# Substitutions in a nanobody against a DUF503 protein

The target is a DUF503 domain-containing protein from Coprothermobacter.

Target sequence: MFVGSLRLKLLINGSRTLKDKRQVVRSILDTVRSRRNVAAAEVGSLDNTSVAELGFATVNGQMNKVRESVDWIVNFIQDNYDLEILEQEITVY

Starting nanobody, numbered sequentially rather than by an antibody scheme: QVQLVESGGGLVQAGGSLRLSCAASGSLSNIFGAGWYRQAPGKQRELVAAITSSGRTRYADSVKGRFTLSRDNAKNTVYLQMNSLKPEDTAVYYCNVIKGGEYWGQGTQVTVSS

Modelled complex:
């Protein structure tokens, strides 16, 4: 059994209010969860209007499947949202 | 709240071109992203091209230089111009829009004969 953990610190371009940030964060979390068997949440910078910290976790019997899912999450976010990844931390157990 | 209808698929010989259209029932002015995915028989659905609200585009390596994604906000339509088509491009092509949640079209078949 392998567990993948991904923590992202994101700068959301054009976000000026908590409402702006929340709309982007909610879209990311909901869409990632709908496309993959992944637990997802905002895990830090909750009061920051333009920075979001997101956490993701997935489990699989195969290491390569865990890595594929984590890589997919990063690519999906970059492909579909106007933001910058400030920090990325991947851990596999 | 957004309905997507793809059109423009069909049968074409290798080296040919097709233009796919994705008409949206709602405004595309407030989306986070839009794009095209494809799924060949026995394979997973893969990204072909994506565009963000700011206009930043990304393409799969296999289609770079051959496919061009564009958007016409006045017509609420996303286009995929596919040039220099190869048999490997044969798939069902799906339009995707992210506006809060995500929305998918029904797909349009593209078949490239050798």
């Amino acid at each position: 059994m392998f567990v993948g953990s991904l923590r992202l610190k994101l700068l959301i371009n054009g976000s000026r209010t908590l409402k702006d940030k929340r709309q982007v964060v909610r879209s990311i979390l909901d869409t990632v969860r709908s496309r993959r068997n992944v637990a997802a949440a905002e895990v830090g910078s909750l009061d920051n209007t333009s920075v979001a910290e997101l956490g993701f976790a997935t489990v699989n019997g195969q290491m390569n499947k865990v890595r594929e899912s984590v890589d997919w999450i990063v690519n999906f976010i970059q492909d579909n949202y106007d933001l910058e990844i400030l920090e990325q931390e991947i851990t596999v157990y | 709240q957004v309905q997507l209808v793809e059109s423009g698929g069909g049968l074409v010989q290798a080296g040919g071109s097709l233009r796919l259209s994705c008409a949206a029932s709602g405004s595309l002015s407030n989306i986070f992203g839009a794009g095209w995915y494809r799924q060949a028989p026995g394979k997973q659905r893969e990204l072909v091209a994506a565009i963000t609200s700011s206009g930043r585009t990304r393409y799969a390596d296999s289609v770079k230089g051959r496919f061009t994604l564009s958007r016409d906000n006045a017509k609420n339509t996303v286009y995929l111009q596919m040039n220099s088509l190869k048999p490997e491009d044969t798939a069902v092509y799906y339009c995707n829009v992210i506006k809060g949640g995500e929305y998918w079209g029904q797909g349009t078949q593209v078949t490239v004969s050798s």

Every structure and binding outcome here is a computed prediction, and nothing has been measured.

## Step 1: Arg56→His

The predicted effect of Arg56→His on binding is strongly detrimental. In the parent (the best design so far), this CDR2 arginine hydrogen-bonds to the target backbone at Gln78 and Tyr81. Histidine is probably too short to do the same, and the variant has no reliable docked position.

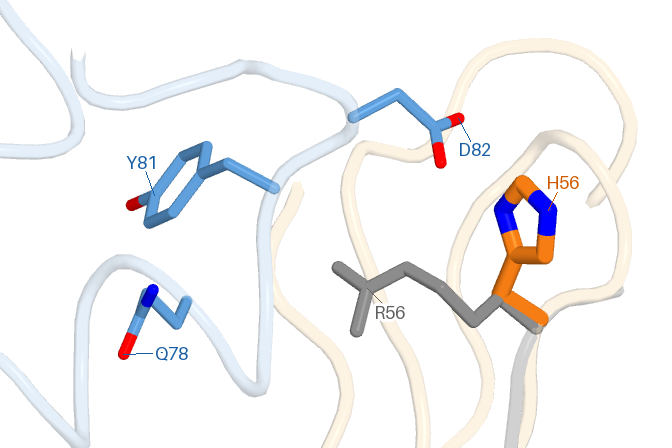
Arg56→His near target Gln78, Tyr81 and Asp82, with the old side chain gray, the new one orange and target residues blue. The close-ups each come from a single predicted structure, whose polar contacts are dashed; a bond that most other predictions lack is treated as absent in the text.

## Step 2: Phe32→Ile and Arg56→Val

It seems that Phe32→Ile and Arg56→Val, placed together in the parent, are highly unfavorable to predicted binding. Phe32 in CDR1 normally rests against target Gln23, Val24, Ser27 and Tyr81. The variant gives up that ring along with arginine's hydrogen-bond donors and cannot be docked with confidence. Neither substitution can be singled out.

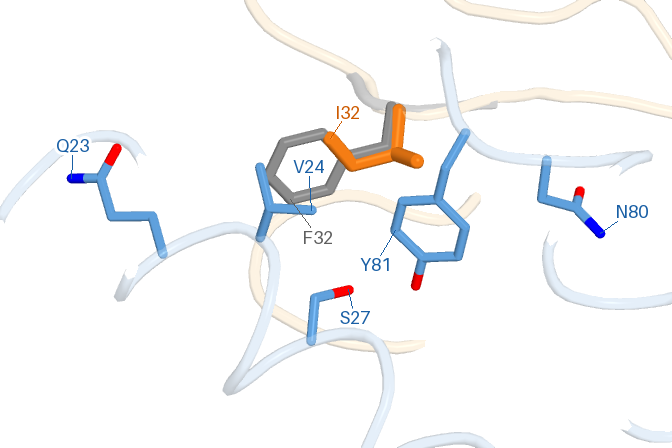
Phe32→Ile, overlaid on the parent's pose, near target Gln23, Val24, Ser27 and Tyr81.

## Step 3: Arg58→Lys and Gly100→Arg

The pair Arg58→Lys and Gly100→Arg appears beneficial to modelled binding, and the variant becomes the parent. Lys58 in CDR2 keeps arginine's packing and salt bridge with target Asp79. In CDR3, the backbone hydrogen bond to target Ser27 passes from Gly100 to Lys99, while Arg100 lies against target Arg26 despite their like charges. The added packing may outweigh the repulsion, but either substitution could account for the gain.

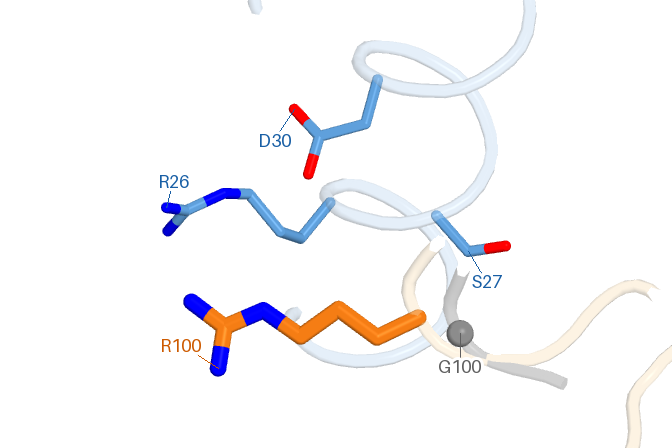
Gly100→Arg beside target Arg26, Ser27 and Asp30.

## Step 4: Phe32→Glu

The computed effect of Phe32→Glu on binding is severely detrimental. No dependable complex emerges. A carboxylate is costly to remove from water, so it is probably a poor replacement for a ring lying against target Val24 and Tyr81.

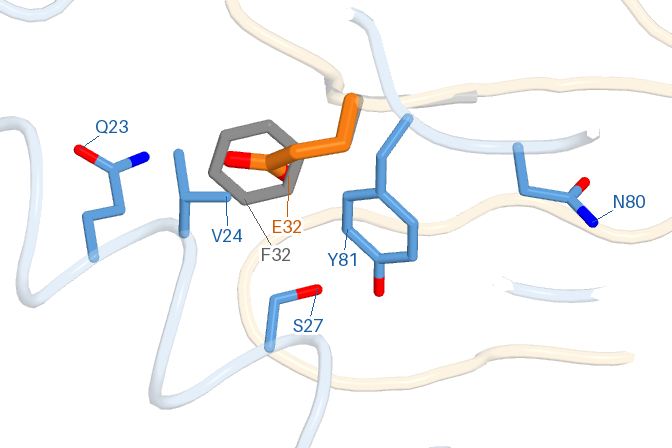
Phe32→Glu among target Gln23, Val24, Ser27 and Tyr81.

## Step 5: Phe32→Thr

Placed in the parent, Phe32→Thr seems very unfavorable to predicted binding. Again the nanobody cannot be positioned reliably. Threonine is neutral but small, which suggests that avoiding charge is not enough and that this target patch needs a broad nonpolar surface.

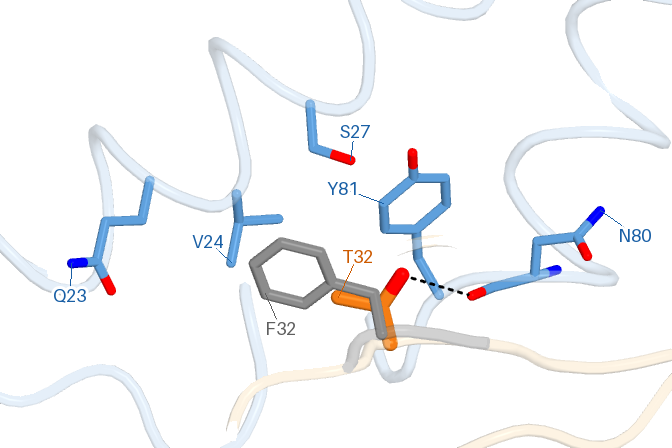
Phe32→Thr among target Gln23, Val24, Ser27 and Tyr81.

## Step 6: Arg56→Leu

Arg56→Leu appears highly detrimental to computed binding. Leucine's side chain cannot hydrogen-bond to the target backbone at Gln78 and Tyr81, and the docking becomes uncertain. Taken with the histidine result, this suggests that the position needs both reach and hydrogen-bond donors.

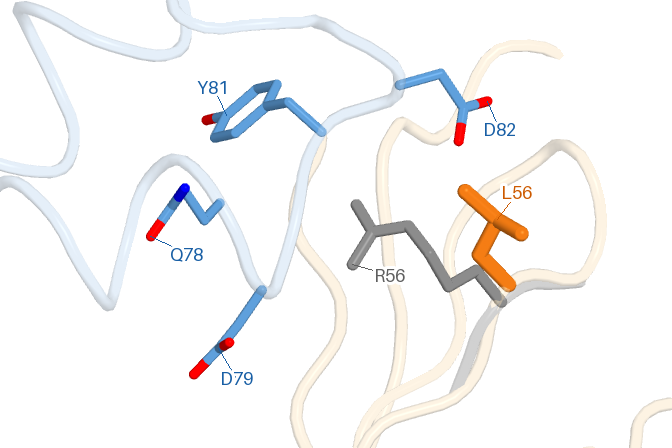
Arg56→Leu near target Gln78, Asp79, Tyr81 and Asp82.

## Step 7: Glu102→Asp

The predicted effect of Glu102→Asp on binding is favorable, and it is carried forward. The shorter CDR3 acid keeps the salt bridge to target Arg35 and the contact with target Thr31, although it no longer packs against Arg35. Nearby, binder Arg100 gains a salt bridge to target Asp30. Holding the same charge on a shorter side chain may let the loop settle more comfortably.

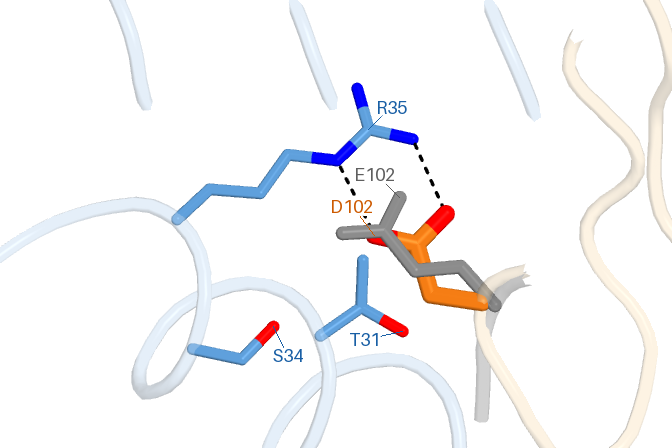
Glu102→Asp beside target Thr31, Ser34 and Arg35.

## Step 8: Phe32→Arg

It seems that Phe32→Arg, in the new parent, is strongly unfavorable to modelled binding. Arginine still meets target Val24 and Tyr81 but loses Gln23 and Ser27, and binder Ile98 loses its contact with target Tyr81. Gains elsewhere, including a salt bridge from binder Lys58 to target Asp79, do not compensate. A flexible, charged chain probably cannot hold this nonpolar cluster together as the ring does.

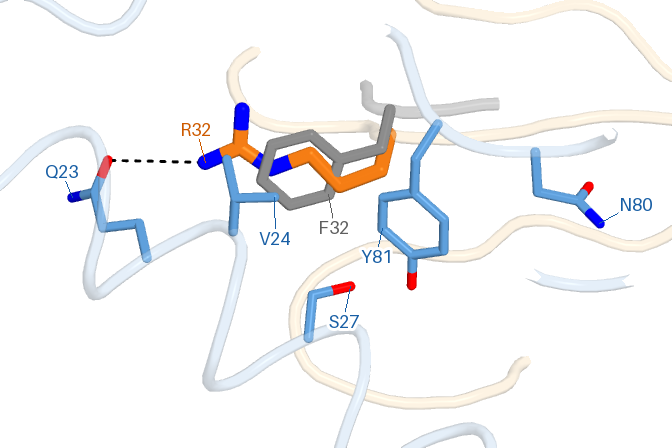
Phe32→Arg among target Gln23, Val24, Ser27 and Tyr81.

## Step 9: Ser54→Val

Ser54→Val appears very detrimental to predicted binding. Ser54 in CDR2 hydrogen-bonds to target Asp82 through its backbone and its hydroxyl. Valine merely rests against that acid, and binder Thr52 loses its own bond to it, likely leaving the carboxylate short of polar partners.

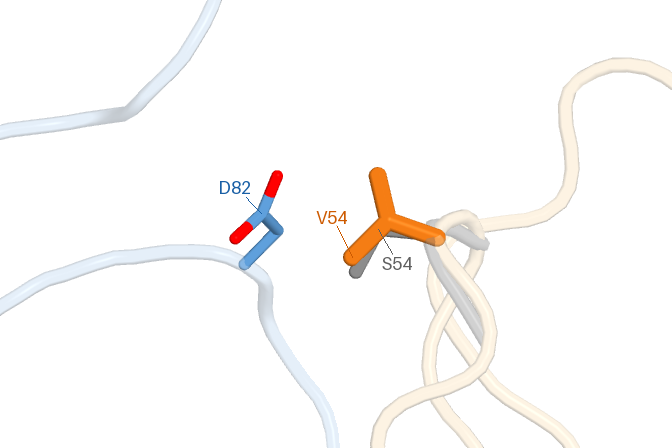
Ser54→Val next to target Asp82.

## Step 10: Ser53→Leu and Asn96→Phe

The joint effect of Ser53→Leu and Asn96→Phe on computed binding is strongly detrimental. In the parent, Ser53 hydrogen-bonds to target Asp82, and Asn96 in CDR3 to target Arg35. Their replacements only graze the target. Trading bonds to charged groups for poorly packed bulk plausibly explains the loss, despite new contacts elsewhere, but each substitution's share is unknown.

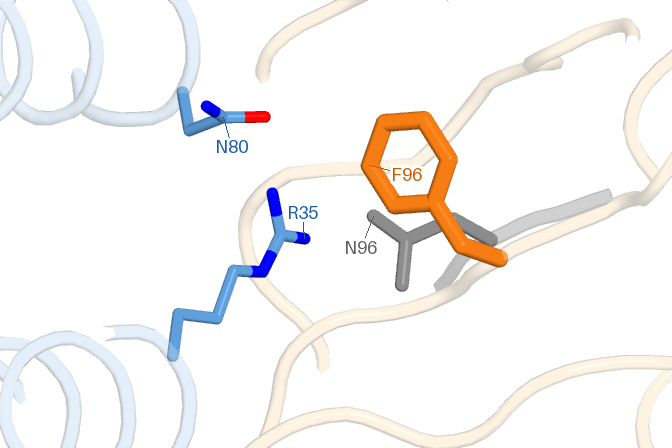
Asn96→Phe near target Arg35 and Asn80.

## Step 11: Thr52→Ile and Thr57→Ile

Together in the parent's CDR2, Thr52→Ile and Thr57→Ile seem highly unfavorable to predicted binding. Ile52 keeps threonine's packing against target Asn80, Tyr81 and Asp82 but lacks the hydroxyl that bonds to Asp82. Binder Ser54 also lets go of that acid, and binder Arg100 loses its bridge to target Asp30. Position 57 makes no consistent target contact before or after.

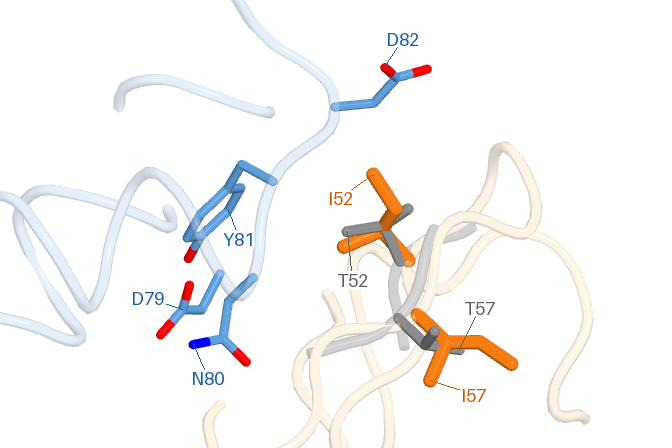
Thr52→Ile and Thr57→Ile with target Asp79, Asn80, Tyr81 and Asp82.

## Step 12: Phe32→Leu and Asp102→His

The combination of Phe32→Leu and Asp102→His appears severely detrimental to modelled binding. It removes the ring beside target Tyr81 and the negative charge paired with target Arg35. Either loss could matter, and there is no trustworthy complex to inspect.

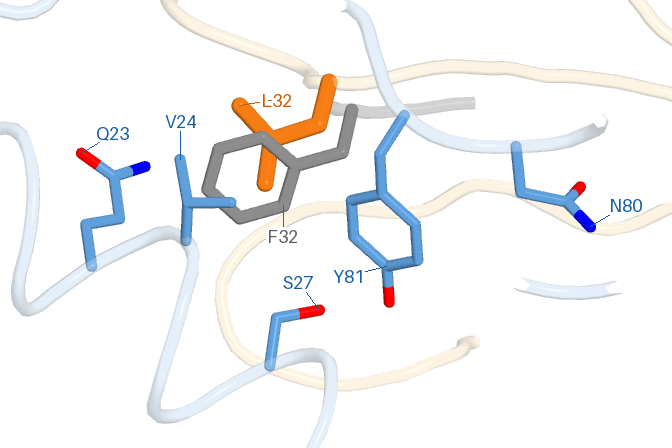
Phe32→Leu among target Gln23, Val24, Ser27 and Tyr81.

## Step 13: Arg100→Gly and Asp102→Ile

The predicted effect of Arg100→Gly with Asp102→Ile on binding is strongly detrimental. CDR3 gives up the side chains that form salt bridges with target Asp30 and Arg35, and no convincing pose results. The starting design docks with Gly100, so Ile102 is the likelier cause, though it is not tested alone.

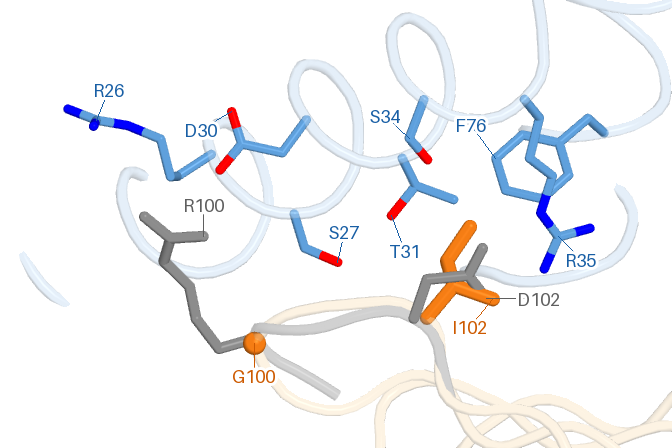
Arg100→Gly and Asp102→Ile, overlaid on the parent's pose, near target Arg26, Asp30, Thr31 and Arg35.

## Step 14: Thr52→Ile

It seems that Thr52→Ile, placed alone in the parent, is unfavorable to computed binding. Packing survives, but the hydrogen bonds from binder positions 52 and 54 to target Asp82 disappear, so the threonine hydroxyl probably helps organize this loop. The drop is smaller than in step 11, implying that Thr57→Ile adds harm there, which no direct contact of that residue explains.

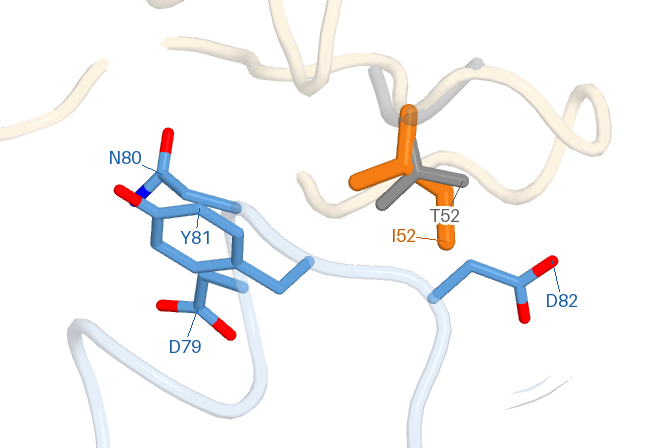
Thr52→Ile beside target Asp79, Asn80, Tyr81 and Asp82.

## Step 15: Ser54→Tyr

Ser54→Tyr appears detrimental to predicted binding. Tyrosine replaces serine's side-chain hydrogen bond to target Asp82 with packing. However, it keeps the backbone bond, and the backbone of binder Ser53 now bonds to the same acid. That may be why it costs less than valine.

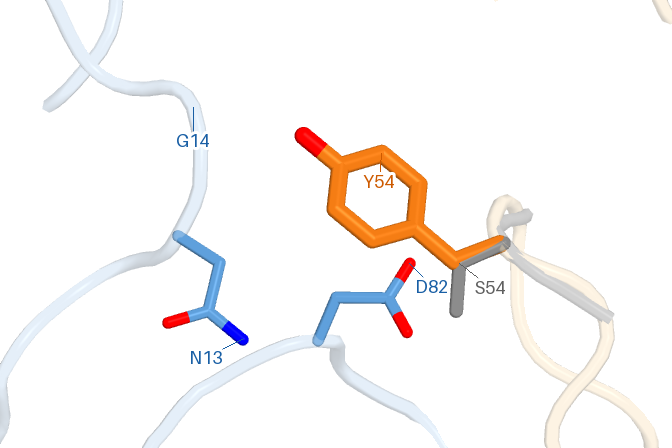
Ser54→Tyr near target Asn13, Gly14 and Asp82.

## Step 16: Arg100→Lys

The modelled effect of Arg100→Lys on binding is roughly neutral, and the parent keeps arginine. Lysine only brushes target Ser27, giving up the salt bridge to target Asp30 and the contact with target Arg26. Either these interactions are worth little, or relief from the like-charge repulsion offsets their loss.

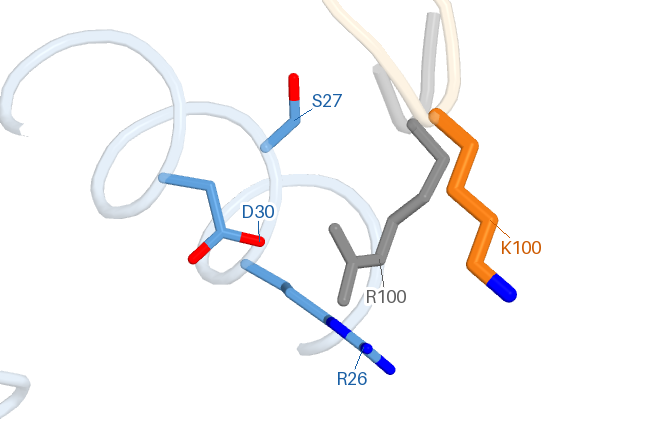
Arg100→Lys beside target Arg26, Ser27 and Asp30.

## Step 17: Gly33→Ser

Placed in the parent, Gly33→Ser seems favorable to predicted binding, and it is kept. This CDR1 glycine hardly reaches target Asn80, whereas serine sits against it and forms a hydrogen bond. A small hydroxyl side chain probably fills spare room beside the amide. The gain comes even though binder Thr52 loses contact with target Tyr81, and binder Arg100 with target Arg26 and Asp30.

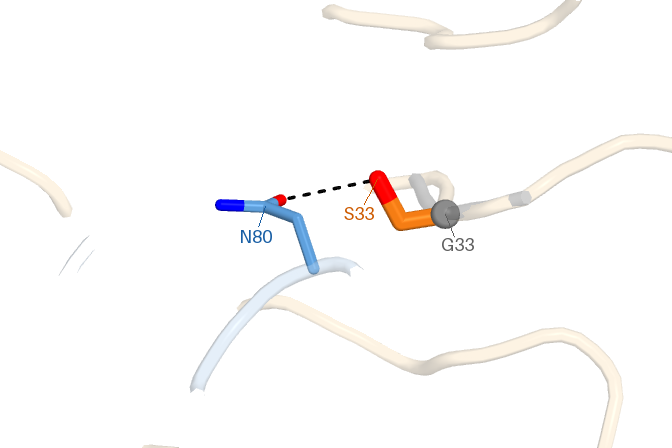
Gly33→Ser next to target Asn80.

## Step 18: Thr52→Tyr

Thr52→Tyr appears highly detrimental to computed binding. Tyrosine bonds to the backbone of target Asp79 instead of to Asp82, and binder Ser54 loses its backbone bond to Asp82. Binder Ser33 switches to the backbone of target Asn80, while framework Tyr37 leaves target Arg35 for Asn80. The bulky ring seems to make its contacts by disturbing the existing network.

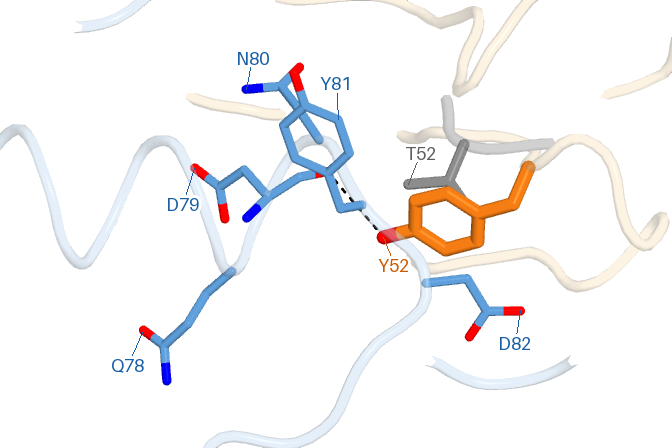
Thr52→Tyr beside target Gln78, Asp79, Asn80, Tyr81 and Asp82.

## The resulting design

The best design is the one from step 17, carrying Gly33→Ser, Arg58→Lys, Gly100→Arg and Glu102→Asp. It is predicted to bind far better than the start, with a confidently modelled interface.

Final sequence: QVQLVESGGGLVQAGGSLRLSCAASGSLSNIFSAGWYRQAPGKQRELVAAITSSGRTKYADSVKGRFTLSRDNAKNTVYLQMNSLKPEDTAVYYCNVIKRGDYWGQGTQVTVSS

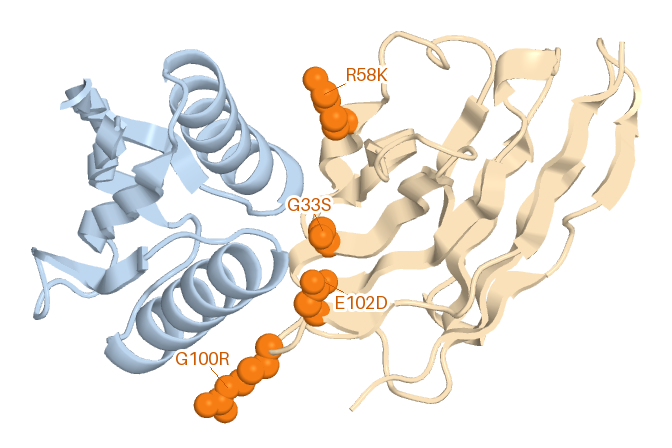
The whole final complex, with the target pale blue, the binder pale orange and side chains that differ from the start as orange spheres.

## What this target wants from a binder

The predictions favor phenylalanine at binder position 32, against target Val24, Ser27 and Tyr81, with nonpolar Ile98 covering target Phe76, Asn80 and Tyr81. Charged or small polar residues at 32 fare very poorly. Aliphatic ones do too, though they are tested only alongside other substitutions.

Along target residues 78 to 82, the models prefer closely fitted polar groups: binder Arg56 reaching the backbone, Lys58 beside Asp79, Ser33 bonding to Asn80, and the small hydroxyl residues Thr52 and Ser54 holding Asp82. Around target Arg35, they favor a short acid at binder position 102, supported by Tyr37, Asn96 and Trp104. Binder position 100 is more forgiving, accepting arginine or lysine about equally.

Above all, the predictions argue against removing the binder's Phe32 ring, shortening Arg56, or putting bulky or nonpolar side chains where its small hydroxyls meet target Asp82.